The target is a ferredoxin family protein.

Target sequence: MAPQNPFGLPRKEIKWFPTINHELCTGCGICVEFCPEHVYEKQGDKAVVVRPYDCLVGCESCRPRCPVGAISFPSRQELKQMLRELREKYGYR

Starting nanobody (VHH), numbered sequentially along the chain: QLQLVESGGGLVQAGGSMRLSCAASRNIDNYVVGWHRQAPGKQRELVAKIALQYAMYADSVKGRFTISRDNTKNTVYLQMNSLKVEDTAVYYCAAIHRKNLRRYWGQGTQVTVSS

Folding the sequences together gives this model.
Amino acid sequence: MAPQNPFGLPRKEIKWFPTINHELCTGCGICVEFCPEHVYEKQGDKAVVVRPYDCLVGCESCRPRCPVGAISFPSRQELKQMLRELREKYGYR
Amino acid sequence: QLQLVESGGGLVQAGGSMRLSCAASRNIDNYVVGWHRQAPGKQRELVAKIALQYAMYADSVKGRFTISRDNTKNTVYLQMNSLKVEDTAVYYCAAIHRKNLRRYWGQGTQVTVSS
Repeated sequence: MAPQNPFGLPRKEIKWFPTINHELCTGCGICVEFCPEHVYEKQGDKAVVVRPYDCLVGCESCRPRCPVGAISFPSRQELKQMLRELREKYGYR
Repeated sequence: QLQLVESGGGLVQAGGSMRLSCAASRNIDNYVVGWHRQAPGKQRELVAKIALQYAMYADSVKGRFTISRDNTKNTVYLQMNSLKVEDTAVYYCAAIHRKNLRRYWGQGTQVTVSS
């Protein structure tokens, strides 16, 4: 059983996924309907990240669609550093 | 800086209706605005909140309460129908700025539901 390996790296070691600020979230469900990878589910009155590692690395297309700005991601610089460190860890170039 | 002023509280019979108003000192498009309540001896709890056109309700008030806003008056309303004695509480308007997350509270208004 081979792990999913975006960029030749284990997906679960790449900490790229959305975070929801539940003080802002109104549970409108736009992110649930939008995400083709089904990263979110509506649970009761709120959206929940249930499949964080199904988020495509580098994708943040859902962020601007949240009408209250409740969705955040790591910065592009943080992702670049994260990938560099993982490549060094696994001896890739 | 945001100021919030509540009005509309008072005494009402069970089964009755009441509307609370929360007047904001500026445009509220960048805020999530809501109502919280605190009954004697209990912790403050969210009742309803609204941002733009999207509203969320506590389970205990769904179907009985409606939150709405009037952007021309920078005002958020809580329409409370089918009131129960359990709805007795001080009701507070609160707002959270969507970008800097600063929270603002009104002074509270008493709602008393008599049987």

All structures and changes in binding described here are predictions of a computational model, not experimental observations.

The first design replaces K with V at position 49, in the binder's CDR2, and is predicted to weaken binding. K49 hydrogen-bonds to the backbone of target loop residues H22, E23 and C25. Valine has no side-chain donor to do this, and the model cannot place the variant reliably. The starting nanobody remains the running best.

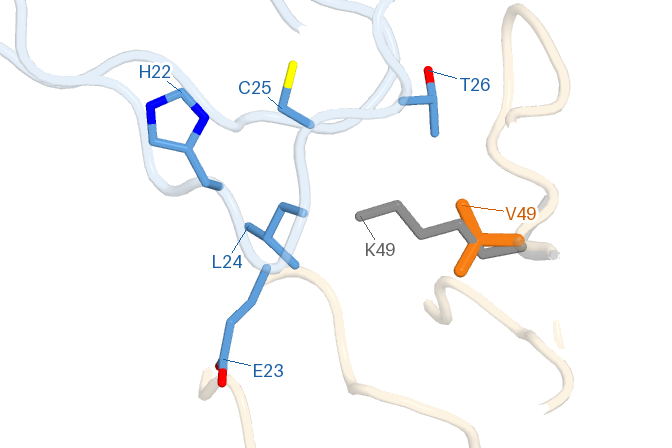
K (gray) to V (orange) at position 49, laid onto the earlier pose, with target residues H22 to T26 in blue. These views use one predicted model apiece and draw its polar contacts as dashes; the text follows the consensus of the predictions, so the two can differ.

With K to N at position 49, the nanobody is less likely to bind, by the model. No dependable complex emerges. Asparagine can donate hydrogen bonds, but it is short and neutral, so the target backbone probably needs the reach or charge of lysine. K49 stays.

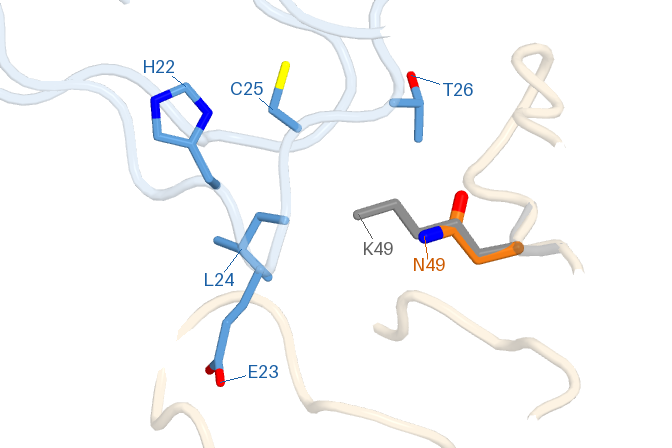
K to N at position 49, overlaid on the earlier pose beside target H22, E23 and C25.

H to M at position 97, in CDR3, leaves predicted binding about the same. Neither side chain keeps a steady contact with the target, which likely explains the indifference. The running best retains H97.

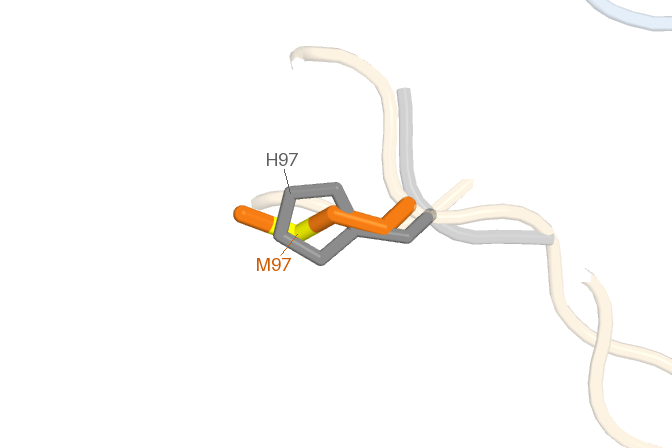
H to M at position 97, with no target residue near enough to draw.

The next design combines V to E at position 32 (CDR1), Y to N at position 57 (CDR2) and I to T at position 96 (CDR3). It is predicted to weaken binding and is dropped. In the running best, V32 rests against target L24 and V68, I96 lies against target E23 and L24, and Y57 only grazes target D45. The variant's placement is uncertain. Polar groups beside a hydrophobic patch are a plausible cost, but the replacements cannot be judged separately.

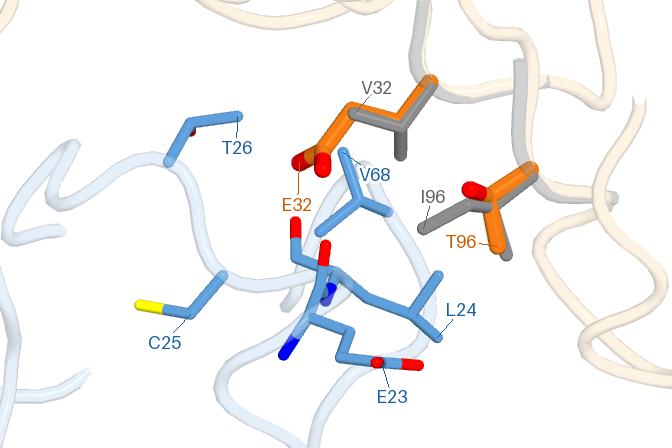
V to E at position 32 and I to T at position 96, laid onto the earlier pose near target E23, L24 and V68.

Together, V to I at position 32, Y to F at position 54 and M to Y at position 56 make the nanobody less likely to bind, by the model. In CDR2, Y54 covers target T26, C28, I30 and P67, while M56 meets target T26 and D45. The design removes a hydroxyl at 54 and adds bulk at 32 and 56, but without a trustworthy structure the cause is unresolved. None of these is kept.

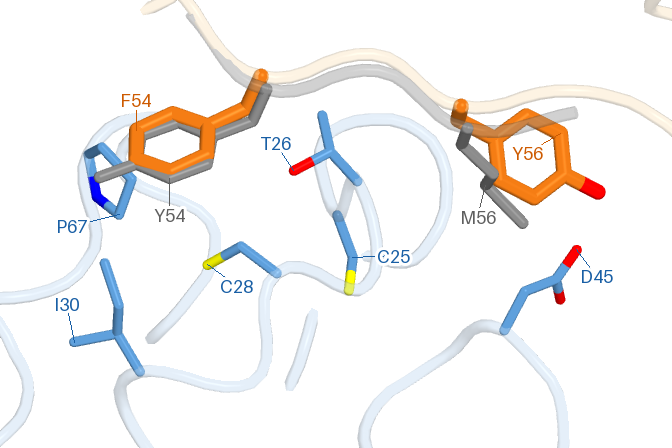
Y to F at position 54 and M to Y at position 56, with target T26, C28, I30, D45 and P67.

I to K at position 96 is predicted to weaken binding. Isoleucine contacts target E23 and L24, whereas the lysine variant has no well-defined position on the target. A positive charge might seem to suit E23, but nonpolar contact with L24 appears to matter more. The running best is unchanged.

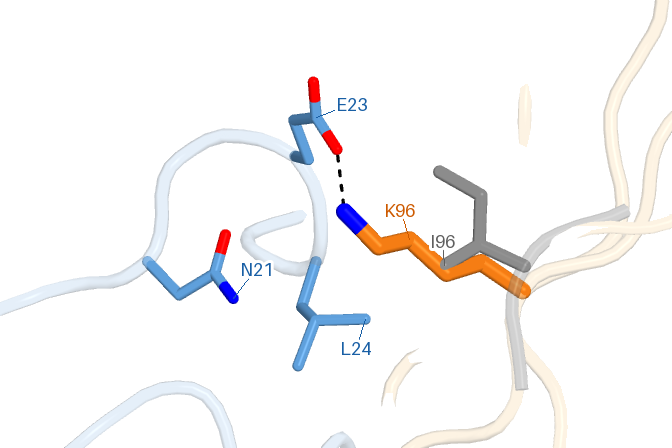
I to K at position 96, beside target N21, E23 and L24.

A design with I to L at position 96 is more likely to bind, by the model, and becomes the running best. Leucine touches target E23 and L24 just as isoleucine does, so the contacts alone do not explain the gain. Moving the branch one carbon farther from the backbone may improve the fit while keeping the site hydrophobic.

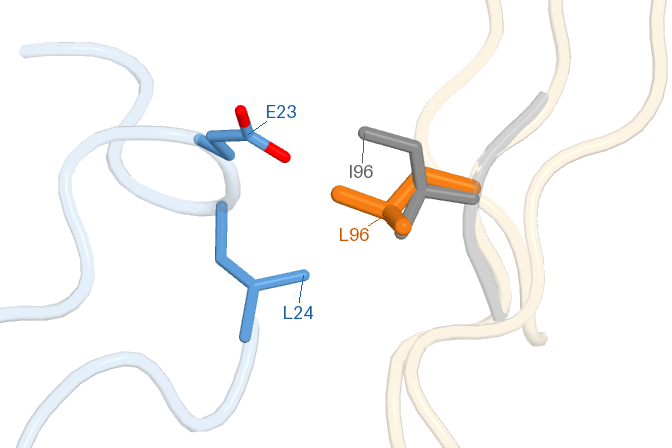
I to L at position 96, with target E23 and L24.

Combining V to G at position 32, K to I at position 49 and Y to V at position 54 is predicted to weaken binding greatly. The model finds no convincing arrangement of the pair. Glycine removes the side chain that meets target L24, isoleucine cannot supply lysine's hydrogen bonds, and valine offers less surface than tyrosine to target T26, C28 and P67. Any of these losses could contribute, and the design is set aside.

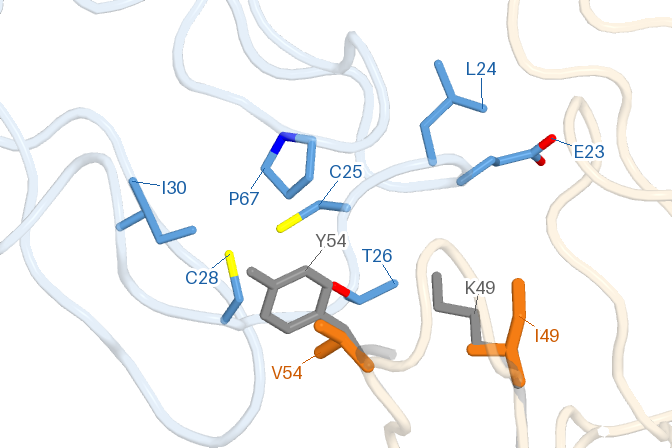
K to I at position 49 and Y to V at position 54, overlaid on the earlier pose near target E23, C25, T26, C28 and P67.

Within CDR2, A to T at position 55, M to S at position 56 and Y to H at position 57 are jointly predicted to strengthen binding. A55 brushes target T26, and T55 also brushes target D45. S56 gives up methionine's contact with T26 but stays against D45. H57 makes a backbone hydrogen bond to D45, which Y57 hardly reaches. A closer fit around this aspartate may be responsible, though no single replacement can take the credit. All three join L96 in the running best.

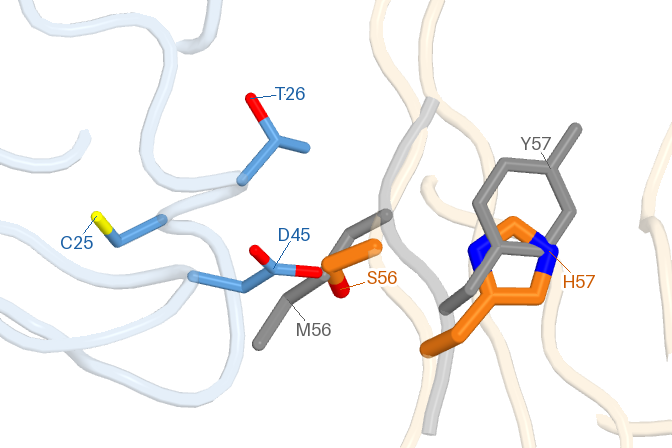
M to S at position 56 and Y to H at position 57, with target C25, T26 and D45.

R to M at position 98, in CDR3, makes the nanobody more likely to bind, by the model. Arginine contacts target L24 and V68 and hydrogen-bonds to the backbone of target P67. Methionine keeps only the V68 contact, while binder V32 regains its own contact with V68. A flexible, uncharged chain may let this hydrophobic patch settle well enough to outweigh the lost bond. M98 is carried forward.

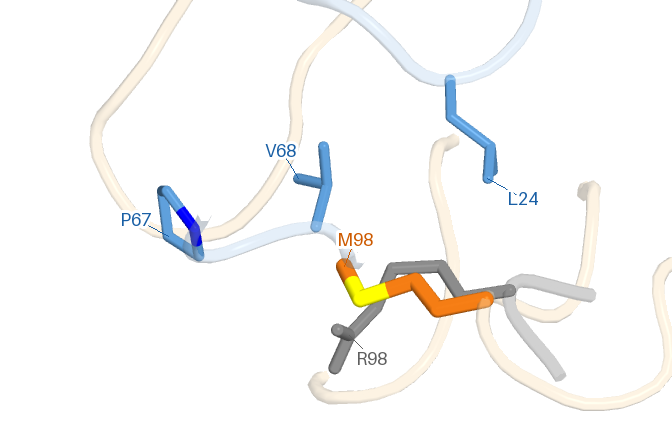
R to M at position 98, near target L24, P67 and V68.

M to Y at position 98 is predicted to weaken binding sharply. Tyrosine keeps the contact with target V68 and adds target L24, so lost contacts at this position are not the explanation. Its rigid ring may fit poorly where the slimmer methionine and arginine can bend. M98 stays.

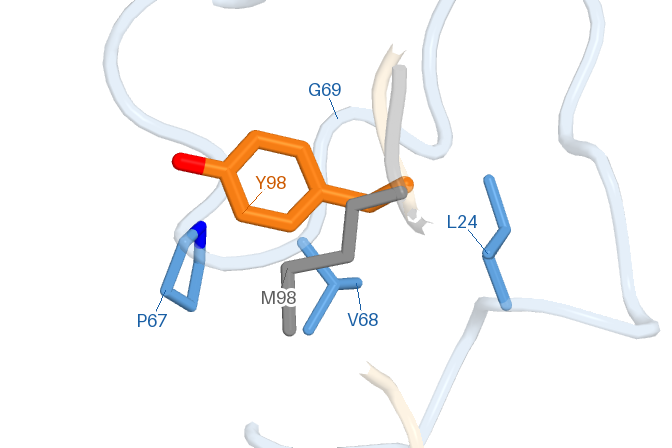
M to Y at position 98, with target L24, P67, V68 and G69.

With K to Y at position 49, the design is far less likely to bind, by the model, and is discarded. In the running best, K49 bonds to the backbone of target H22 and C25. The variant cannot be placed with confidence, and a bulky neutral ring seems a poor substitute for an amino group facing backbone carbonyls.

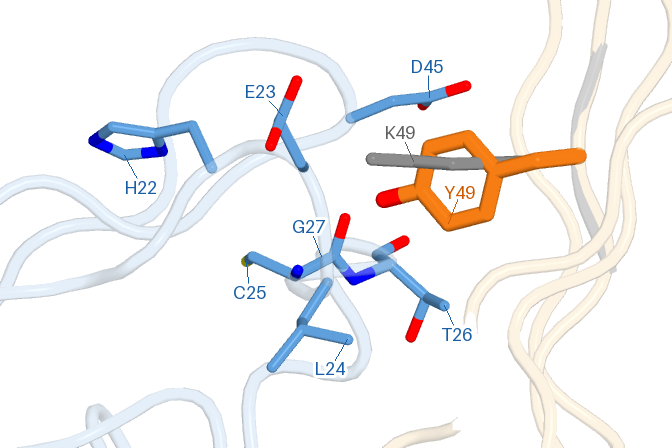
K to Y at position 49, laid onto the earlier pose beside target H22 to G27 and D45.

R to Q at position 102, in CDR3, has little effect on predicted binding. Neither residue engages the target consistently, so this positive charge appears dispensable. The running best keeps R102.

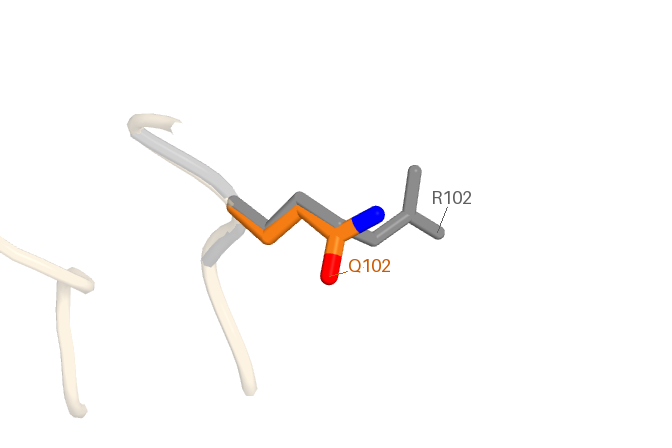
R to Q at position 102, with no target residue close enough to show.

Made alone, V to I at position 32 is predicted to weaken binding. Both side chains sit against target L24 and V68, leaving no change in partners to account for the result. The space may simply be too snug for an extra carbon. V32 is retained.

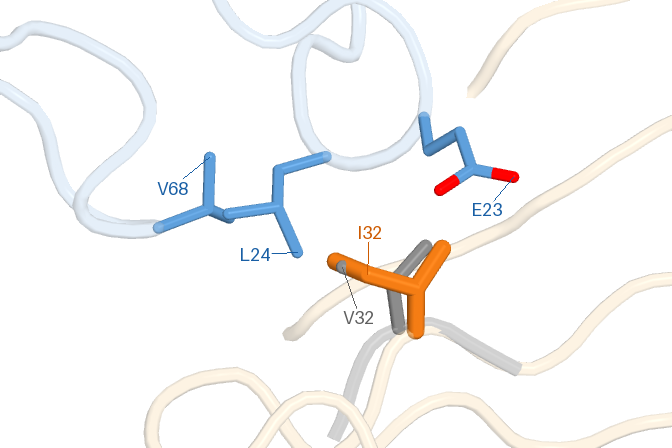
V to I at position 32, beside target E23, L24 and V68.

A design with K to R at position 99 is about as likely to bind as the running best, by the model. This CDR3 replacement preserves the charge, and neither residue has a lasting contact with the target. It is not adopted.

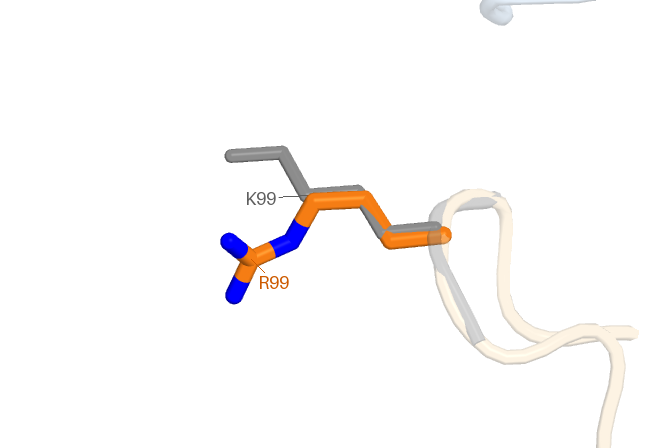
K to R at position 99, with no target residue in drawing range.

Predicted binding is essentially unchanged by R to K at position 103, in CDR3. Both residues form a salt bridge with target E23, suggesting that the positive charge matters more than the group carrying it. R103 stays.

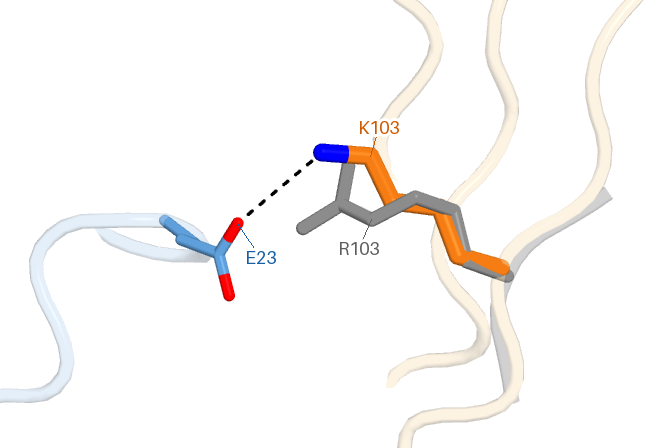
R to K at position 103, with target E23.

H to S at position 57 makes no appreciable difference to predicted binding. The backbone hydrogen bond to target D45 survives, as a main-chain interaction can when the side chain changes. The histidine ring itself therefore seems unnecessary for the earlier CDR2 gain, although the running best keeps it.

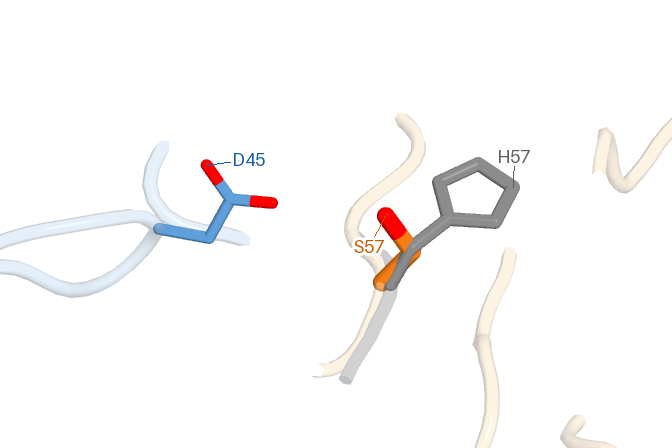
H to S at position 57, with target D45.

S to E at position 56 is predicted to weaken binding by a wide margin. Glutamate still lies against target D45, but unlike serine or methionine it brings a negative charge to that aspartate. Repulsion is the likely cause, and S56 is retained.

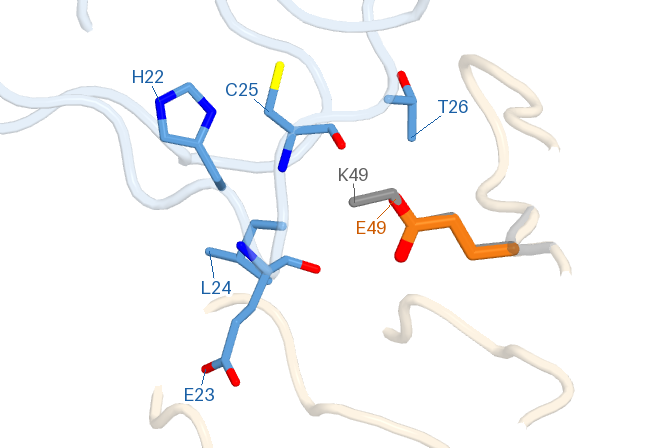
K to E at position 49, laid onto the earlier pose beside target H22, E23 and C25.



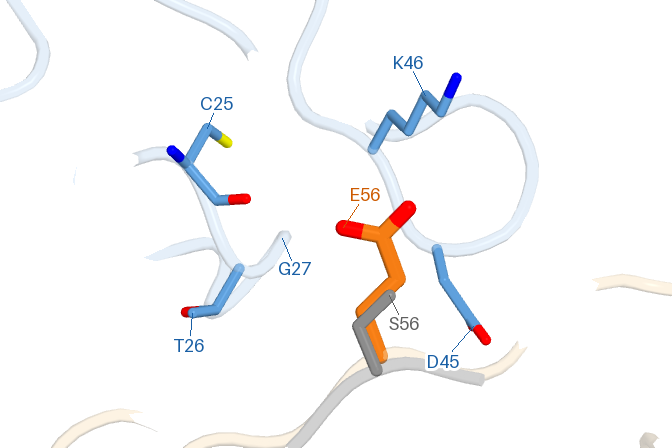
S to E at position 56, near target T26, D45 and K46.

One further design, made just before the S to E replacement and from the same running best, carries K to E at position 49. It is far less likely to bind, by the model, and gives no reliable complex. A carboxylate cannot donate lysine's hydrogen bonds to the backbone of target H22 and C25, and probably repels those carbonyls. K49 stays.

The overall best design: QLQLVESGGGLVQAGGSMRLSCAASRNIDNYVVGWHRQAPGKQRELVAKIALQYTSHADSVKGRFTISRDNTKNTVYLQMNSLKVEDTAVYYCAALHMKNLRRYWGQGTQVTVSS

It carries T55, S56, H57, L96 and M98 and is far more likely to bind than the starting nanobody, by the model. Confidence in its predicted interface is moderate.

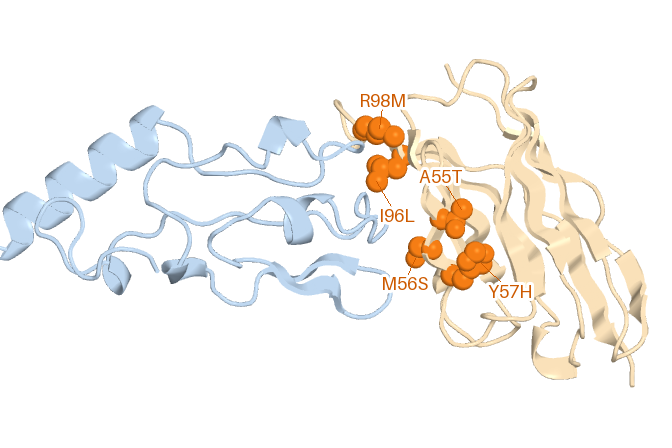
The whole final complex, with the target pale blue, the binder pale orange and side chains that differ from the start as orange spheres.

Against this target, the predictions favor closely fitting nonpolar side chains around target L24 and V68: V32, L96 and M98, supported by L101. They favor lysine at binder position 49 for the backbone of target H22 and C25, over every alternative tried. Binder Y54 covers target T26, C28 and P67, although it is never varied alone. Around target D45, the preferred arrangement is a small neutral residue at 56, a backbone hydrogen bond from 57 and a salt bridge from framework K62. Either R or K at 103 pairs with target E23, and positions 97, 99 and 102 tolerate the replacements tried. The predictions argue against losing K49, placing an acid at 56, charging position 96, enlarging V32 or putting tyrosine at 98.